Redesigning a minibinder against a DUF4398 domain-containing protein

The target, a DUF4398 domain-containing protein from Gammaproteobacteria: MSRKSPGSLIAMICLLSACGQAAAPPGPEMARLQQSVLQKQEELLQIHLDLDSAALEIAEAEQMAQSGNCSGAEFHAAESYRMLRKADDSILELGTELQALFNLDSGRSGRK

The starting binder, 64 residues long: DEEMEELAKDAQEAWEELSKAMSEFEESGGDIEDIKEIISKVKKALEQLMEAAGPLLAYLSSLV

This is the structural model for those sequences.
Amino acid sequence: MSRKSPGSLIAMICLLSACGQAAAPPGPEMARLQQSVLQKQEELLQIHLDLDSAALEIAEAEQMAQSGNCSGAEFHAAESYRMLRKADDSILELGTELQALFNLDSGRSGRK
Amino acid sequence: DEEMEELAKDAQEAWEELSKAMSEFEESGGDIEDIKEIISKVKKALEQLMEAAGPLLAYLSSLV
């Protein structure tokens, strides 16, 4: 693949469509890209679920604090914080991978 | 390709909003009301990222 593709992604799309990509299995590089794309979608969904759980935990902490259960409030607030930290680590790693993935067609230097 | 470039820009902006919301979490004093608001902002930004990244990922898959 050249460092800079004239015609960019439009030319790539037309070429792949005209070649009848569906008539042959994708090459190893394309199969790997497709797998990675599907995995990233799943990881985004999992992060969303972790944030939902964090929201439930902080709401529980609030209810316990209002009822005077300080030990329970502290536990659930710590759980919410941990889930936010897990999500933050996952988001940072996934975001870097997504940016790299979306720059593949701009060559090695990336077009950000 | 203008459509893909626009989707990538939307995903970049959503990522930046998400990072900003997480920075606000780190600066928060741990107040429950603040944490609730930060979680809401982070979820909203993540949903925007998924919405932009979904079509991009589907588009890339269609090239196979």

The site was a long helical surface. The binder's first helix lay along target Tyr81, Leu84 and Ile91, while its second ran past target Ile58, Leu51 and Leu44 toward Phe102, with the target's acidic Asp52, Glu62 and Asp88 alongside. All structures, and all verdicts on whether a change helped, hurt or preserved binding, were computed rather than measured. Below, changed residues are the binder's, the partners they touch are the target's, and "the reference" is the best design so far.

The first candidate was F25L+L46M. Phe25 had rested on target Tyr81 and Leu84, and Leu46 on Ile47 and His48. Predicted binding was essentially unaltered, so the starting design remained the reference. The binder sat differently, with Leu25 at Glu74 and Met46 among Ala54, Ile58, Ser80 and Leu84, so this said little about either original contact.

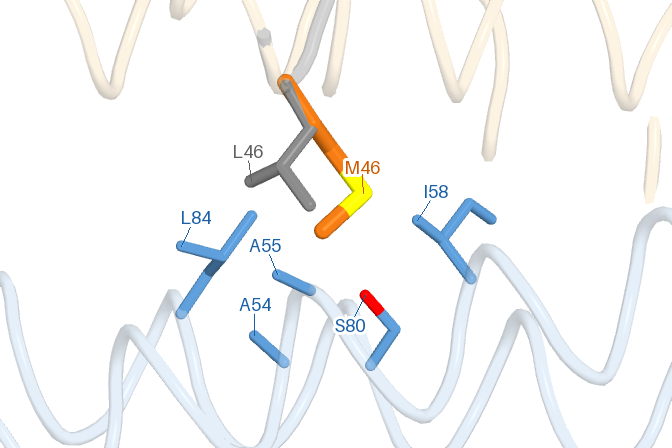
L46M near target Ala54, Ile58, Ser80 and Leu84 (blue), with the old side chain gray, the new one orange and the old binder laid onto the new pose. Here and below, any dashes link polar atoms that lie close in one sampled model; only those that persist from model to model count as bonds in the text.

Next came Q12M+M50E+V64Q. Gln12 had lacked a steady partner, Met50 had touched Leu44, and Val64 had touched Met30. The model rated this a superior binder, and it became the reference. Met12 reached Leu98 and Gln99, Glu50 kept Leu44, and Gln64 only grazed the target. Binder Trp15 also gained a hydrogen bond to the Ile91 backbone. Methionine's added nonpolar contact was a plausible cause, though it was not tested alone.

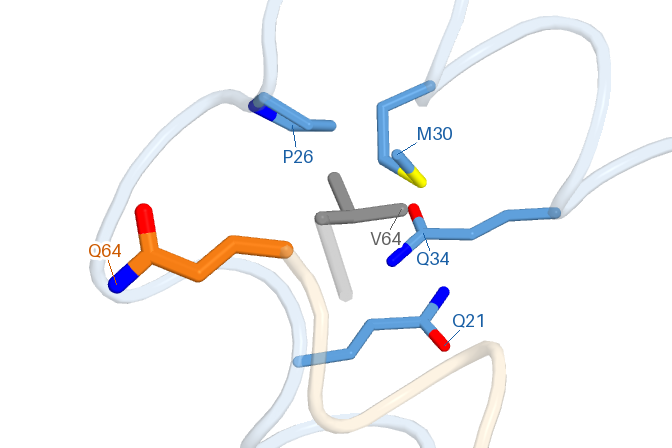
V64Q near target Pro26, Met30 and Gln34.

G30L+V42G changed a loop glycine with no lasting contact and a valine that lay on Leu51. The computed hold on the target was firmer, and both changes were kept. Leu30 covered Ala77, Ala78 and Tyr81, and although Gly42 nearly let go of Leu51, binder Met22 now reached it. The new hydrophobic patch may have outweighed the lost valine.

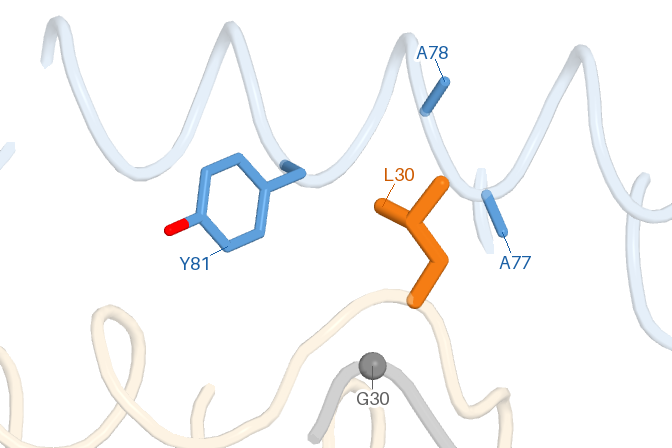
G30L near target Ala77, Ala78 and Tyr81.

In A8W+I35F, Ala8 had touched Phe102 and Ile35 had touched Ile58. The pair was predicted to underperform the reference and was dropped. Trp8 found Gly95, Leu98 and Gln99, and Phe35 added Ala77, Ser80, Tyr81 and Leu84. However, the binder shifted, losing its Met12 contacts and its Trp15 hydrogen bond. The larger rings seemed to gain their contacts at the expense of existing ones.

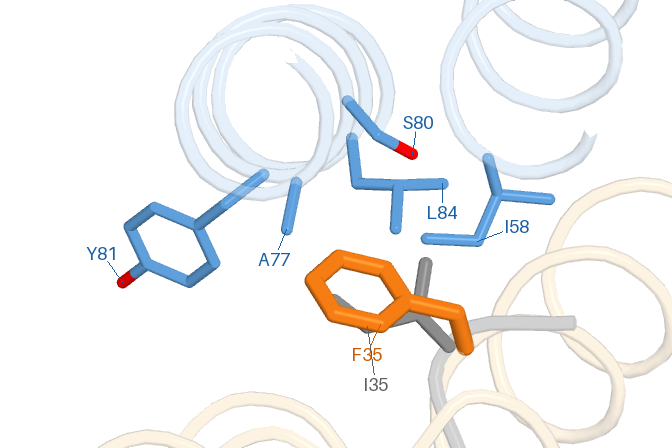
I35F near target Ile58, Ala77, Tyr81 and Leu84.

E26N+I32V+I38Y followed. Glu26 had formed a salt bridge with Arg85, Ile32 had covered Ile58, Ala61 and Glu62, and Ile38 had brushed Leu84. Predicted affinity fell sharply, and the reference stood. The binder could not be placed reliably, so no contacts were available to explain the loss.

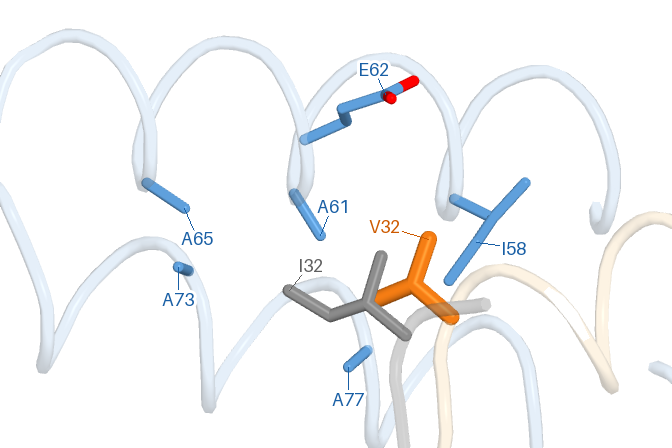
I32V near target Ile58, Ala61 and Glu62.

A11V changed a single alanine that had no regular partner. The model expected improved binding, and the change was adopted. Val11 met Phe102, probably because its extra methyl groups spanned a gap to the aromatic ring. Elsewhere, binder Ser61 gained a hydrogen bond to Gln34, while binder Glu26 lost its salt bridge.

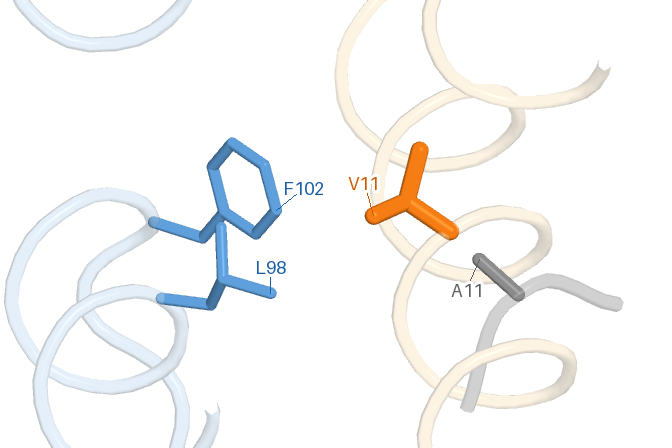
A11V near target Leu98 and Phe102.

V11T+K36Y+L57S altered that valine on Phe102, the lysine paired with Glu62, and a leucine lying on Val37, Leu38 and Gln41. The modelled binder was far inferior and was set aside. Thr11 still touched Phe102, while Tyr36 hydrogen-bonded to Glu62 and Ser57 to Gln41. Losing the salt bridge or placing a hydroxyl against the ring could each have been costly.

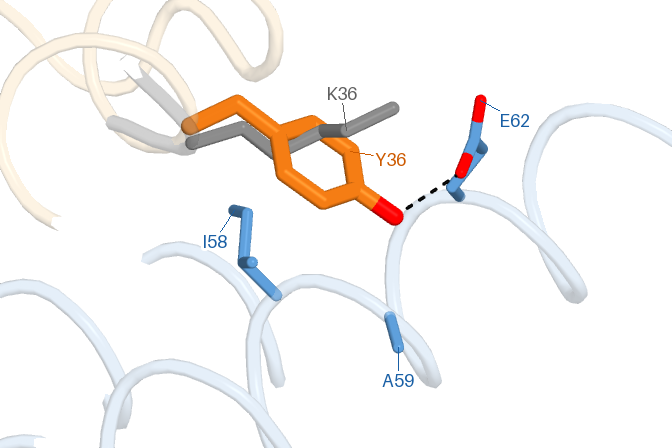
K36Y near target Ile58, Ala59 and Glu62.

In L18V+E26H+E33M, Leu18 had rested on Ile91, while Glu26 and Glu33 had faced the like charges of Asp88 and Glu62. The predicted grip was looser, so none was kept. Val18 retained Ile91, His26 hydrogen-bonded to Asp88, and Met33 skimmed Glu62. Binder Trp15, though, lost Leu92 and Leu94, and binder Leu30 lost Ala77. Any relief from repulsion apparently failed to offset poorer packing.

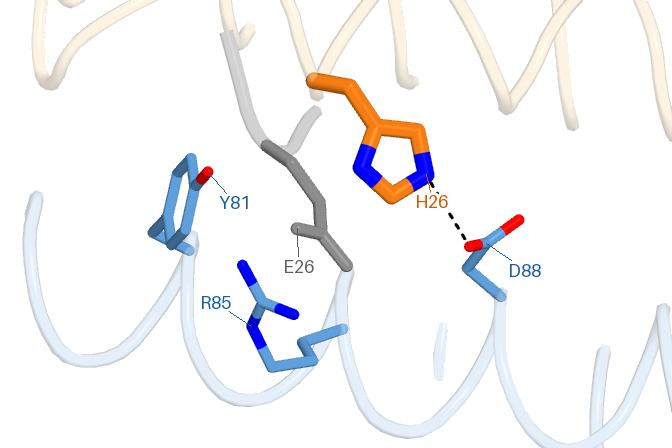
E26H near target Tyr81, Arg85 and Asp88.

I32M+K43H replaced the isoleucine on Ile58, Ala61 and Glu62, and a lysine that lay across Leu51 and paired with Asp52. This candidate was expected to trail the reference and went no further. Met32 kept the same partners, and His43 touched His48 and Leu51 but offered Asp52 only a hydrogen bond. The lost charge pair or methionine's greater flexibility might have been responsible.

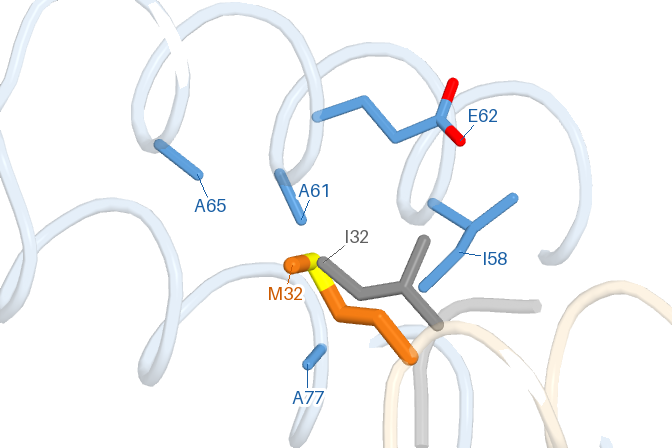
I32M near target Ile58, Ala61 and Glu62.

With M12Q+L56F, the outgoing Met12 had touched Leu98, Gln99 and Phe102, and Leu56 had also touched Phe102. Computed affinity dropped steeply, leaving the reference in place. Gln12 hardly reached Phe102, and Phe56 merely brushed Leu101. Both changes thinned the nonpolar cover around target Phe102, the likely source of the loss.

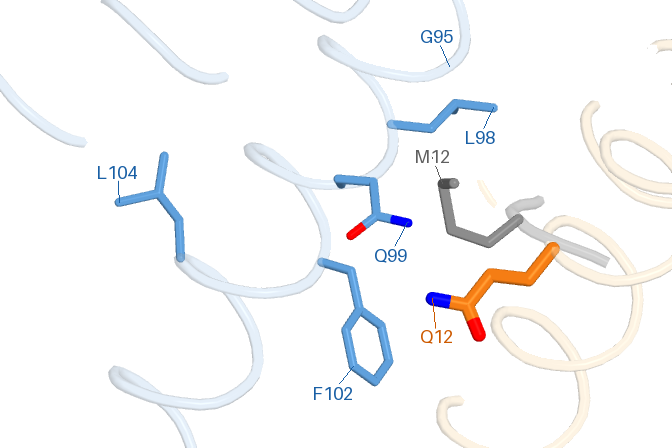
M12Q near target Leu98, Gln99 and Phe102.

Then came F25M+I32F+L49I. Phe25 had spanned Tyr81, Leu84, Arg85 and Asp88, Ile32 had sat on the Ile58 patch, and Leu49 on Leu44. The model expected greatly diminished binding, and the candidate was discarded. No dependable arrangement of the complex emerged, leaving the cause open.

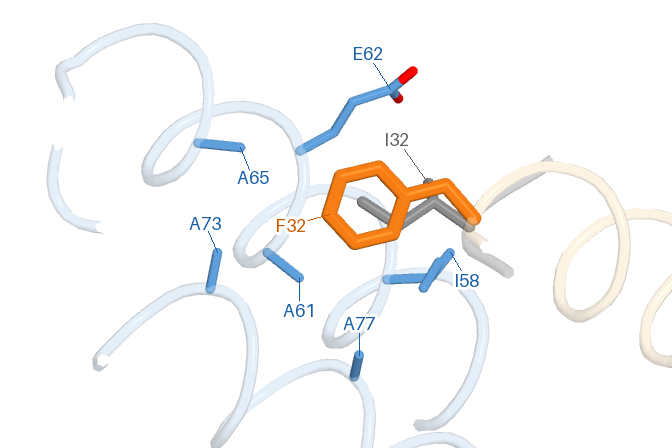
I32F near target Ile58, Ala61, Glu62 and Ala65.

S19A+F25L+I35L changed that same phenylalanine, a serine lightly touching Asp88, Ile91 and Leu92, and the isoleucine at 35 that contacted only Ile58. The result was predicted to be superior and became the reference. Ala19 stayed marginal, Leu25 kept Tyr81, Leu84 and Arg85, and Leu35 added Ala77, Tyr81 and Leu84. Binder Glu26 regained its bridge to Arg85. The two leucines may have fitted together better around target Tyr81, although alanine could also have steadied the helix.

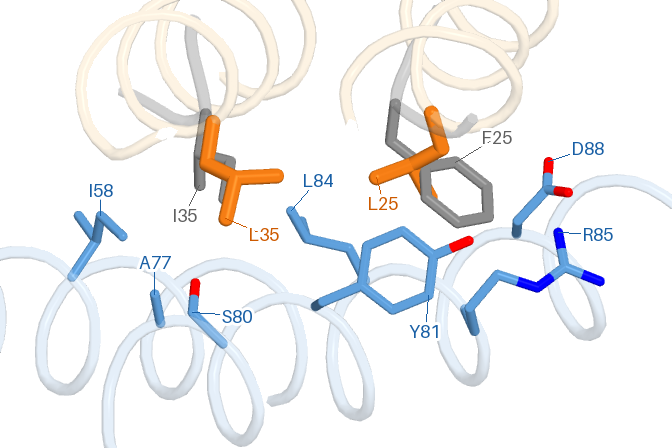
F25L and I35L near target Ile58, Ala77, Tyr81, Leu84 and Arg85.

In A8K+L57S, Ala8 had touched Phe102, and Leu57 by now lay only on Val37. The modelled hold was firmer, and both changes were carried forward. Lys8 lay against Phe102, presumably using its long hydrocarbon stem, while Ser57 made only glancing contacts. Binder Met4 picked up Met30, and binder Glu50 regained Leu44. Since L57S was tolerated here, the earlier loss with it more likely involved V11T or K36Y.

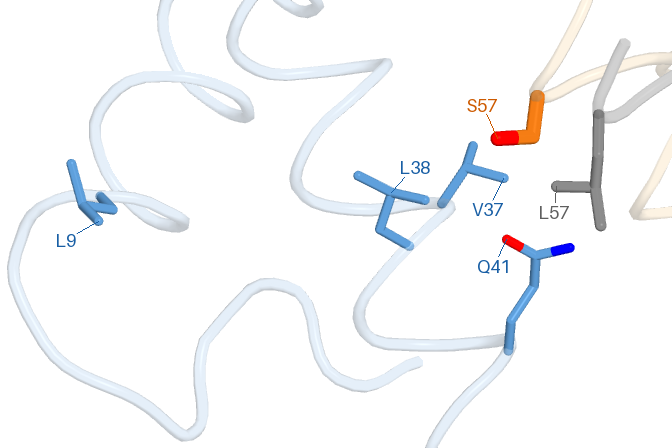
L57S near target Val37, Leu38 and Gln41.

E47K+L60A+Q64F came next. Glu47 had grazed His48, Leu60 had covered Leu33 and Gln34, and Gln64 had touched Pro26. The candidate was predicted to fall far short of the reference and was dropped. Lys47 found no steady partner, Ala60 scarcely reached Gln34, and Phe64 lay on Met30 and Gln34. The new ring perhaps could not make up for the missing leucine, and binder Met12 also lost Leu104.

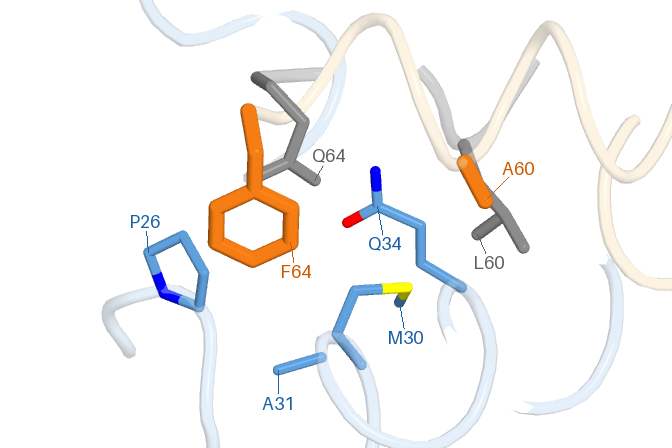
Q64F and L60A near target Pro26, Met30 and Gln34, with the old binder laid onto the new pose.

S57D changed only the serine that skimmed Val37, Leu38 and Gln41. It lowered predicted affinity, so serine stayed. Asp57 contacted Val37, while binder Trp15 lost Leu98 and binder Gln64 lost Pro26. A carboxylate is costly to pull out of water against a nonpolar side chain, which may be why it suited this spot less well than neutral serine.

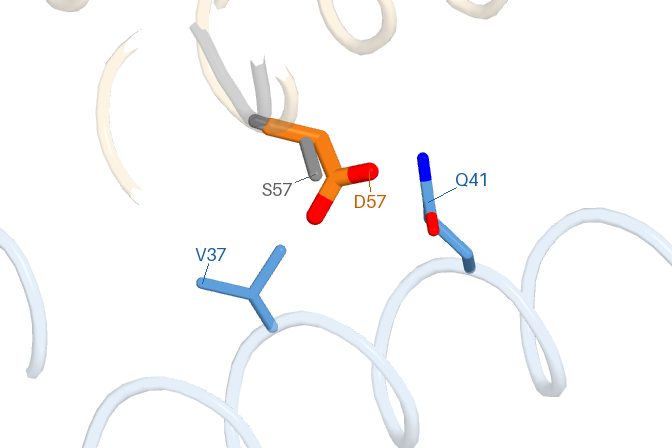
S57D near target Val37 and Gln41, with the old binder laid onto the new pose.

In K8R+L35Y+K36M, Lys8 had lain on Phe102, Leu35 on Ile58, Ala77 and Tyr81, and Lys36 had paired with Glu62. Expected binding was much diminished, and the reference was retained. The model gave no trustworthy placement, so crowding by tyrosine and loss of the salt bridge remained guesses.

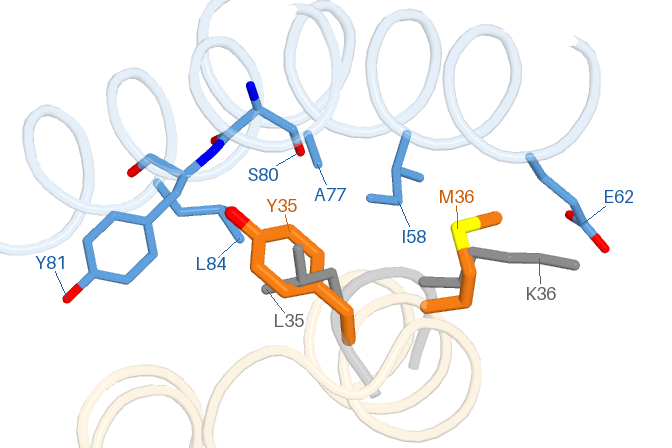
L35Y and K36M near target Ile58, Glu62, Ala77 and Tyr81.

The best design carried A8K+A11V+Q12M+S19A+F25L+G30L+I35L+V42G+M50E+L57S+V64Q and was predicted to bind far better than the start, with a confidently modelled interface. Its sequence was: DEEMEELKKDVMEAWEELAKAMSELEESGLDIEDLKEIISKGKKALEQLEEAAGPLSAYLSSLQ

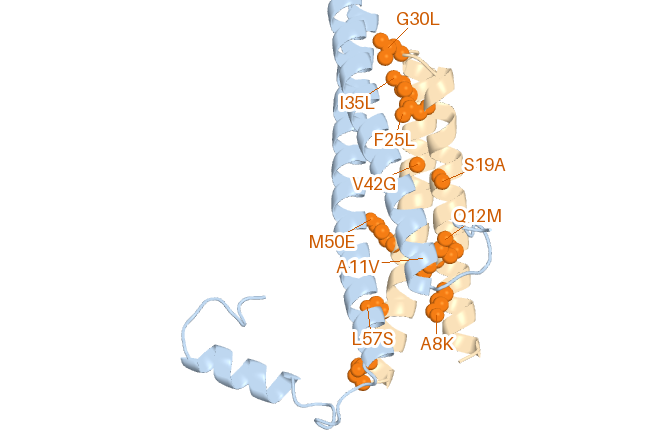
The final complex, with the target pale blue, the binder pale orange and side chains that differ from the start as orange spheres.

Overall, the predictions favored nonpolar cover along the whole site. Binder Val11, Met12, Leu56 and Lys8 surrounded target Phe102, and binder Trp15, Leu18 and Met22 gathered on target Ile91. Leucines at binder positions 25, 30 and 35 enclosed target Tyr81, while binder Ile32 and Ile39 covered target Ile58. Binder Leu46 and Leu60 continued the strip toward target Leu33.

At the edges, the predictions favored complementary charges, with binder Lys36, Lys43 and Glu26 facing target Glu62, Asp52 and Arg85, respectively. They preferred serine to aspartate at binder position 57. They also argued against aromatic rings at binder positions 8, 32, 35 and 56, polar side chains at 11 and 12, and trimming Leu60, although those warnings all came from changes made in combination.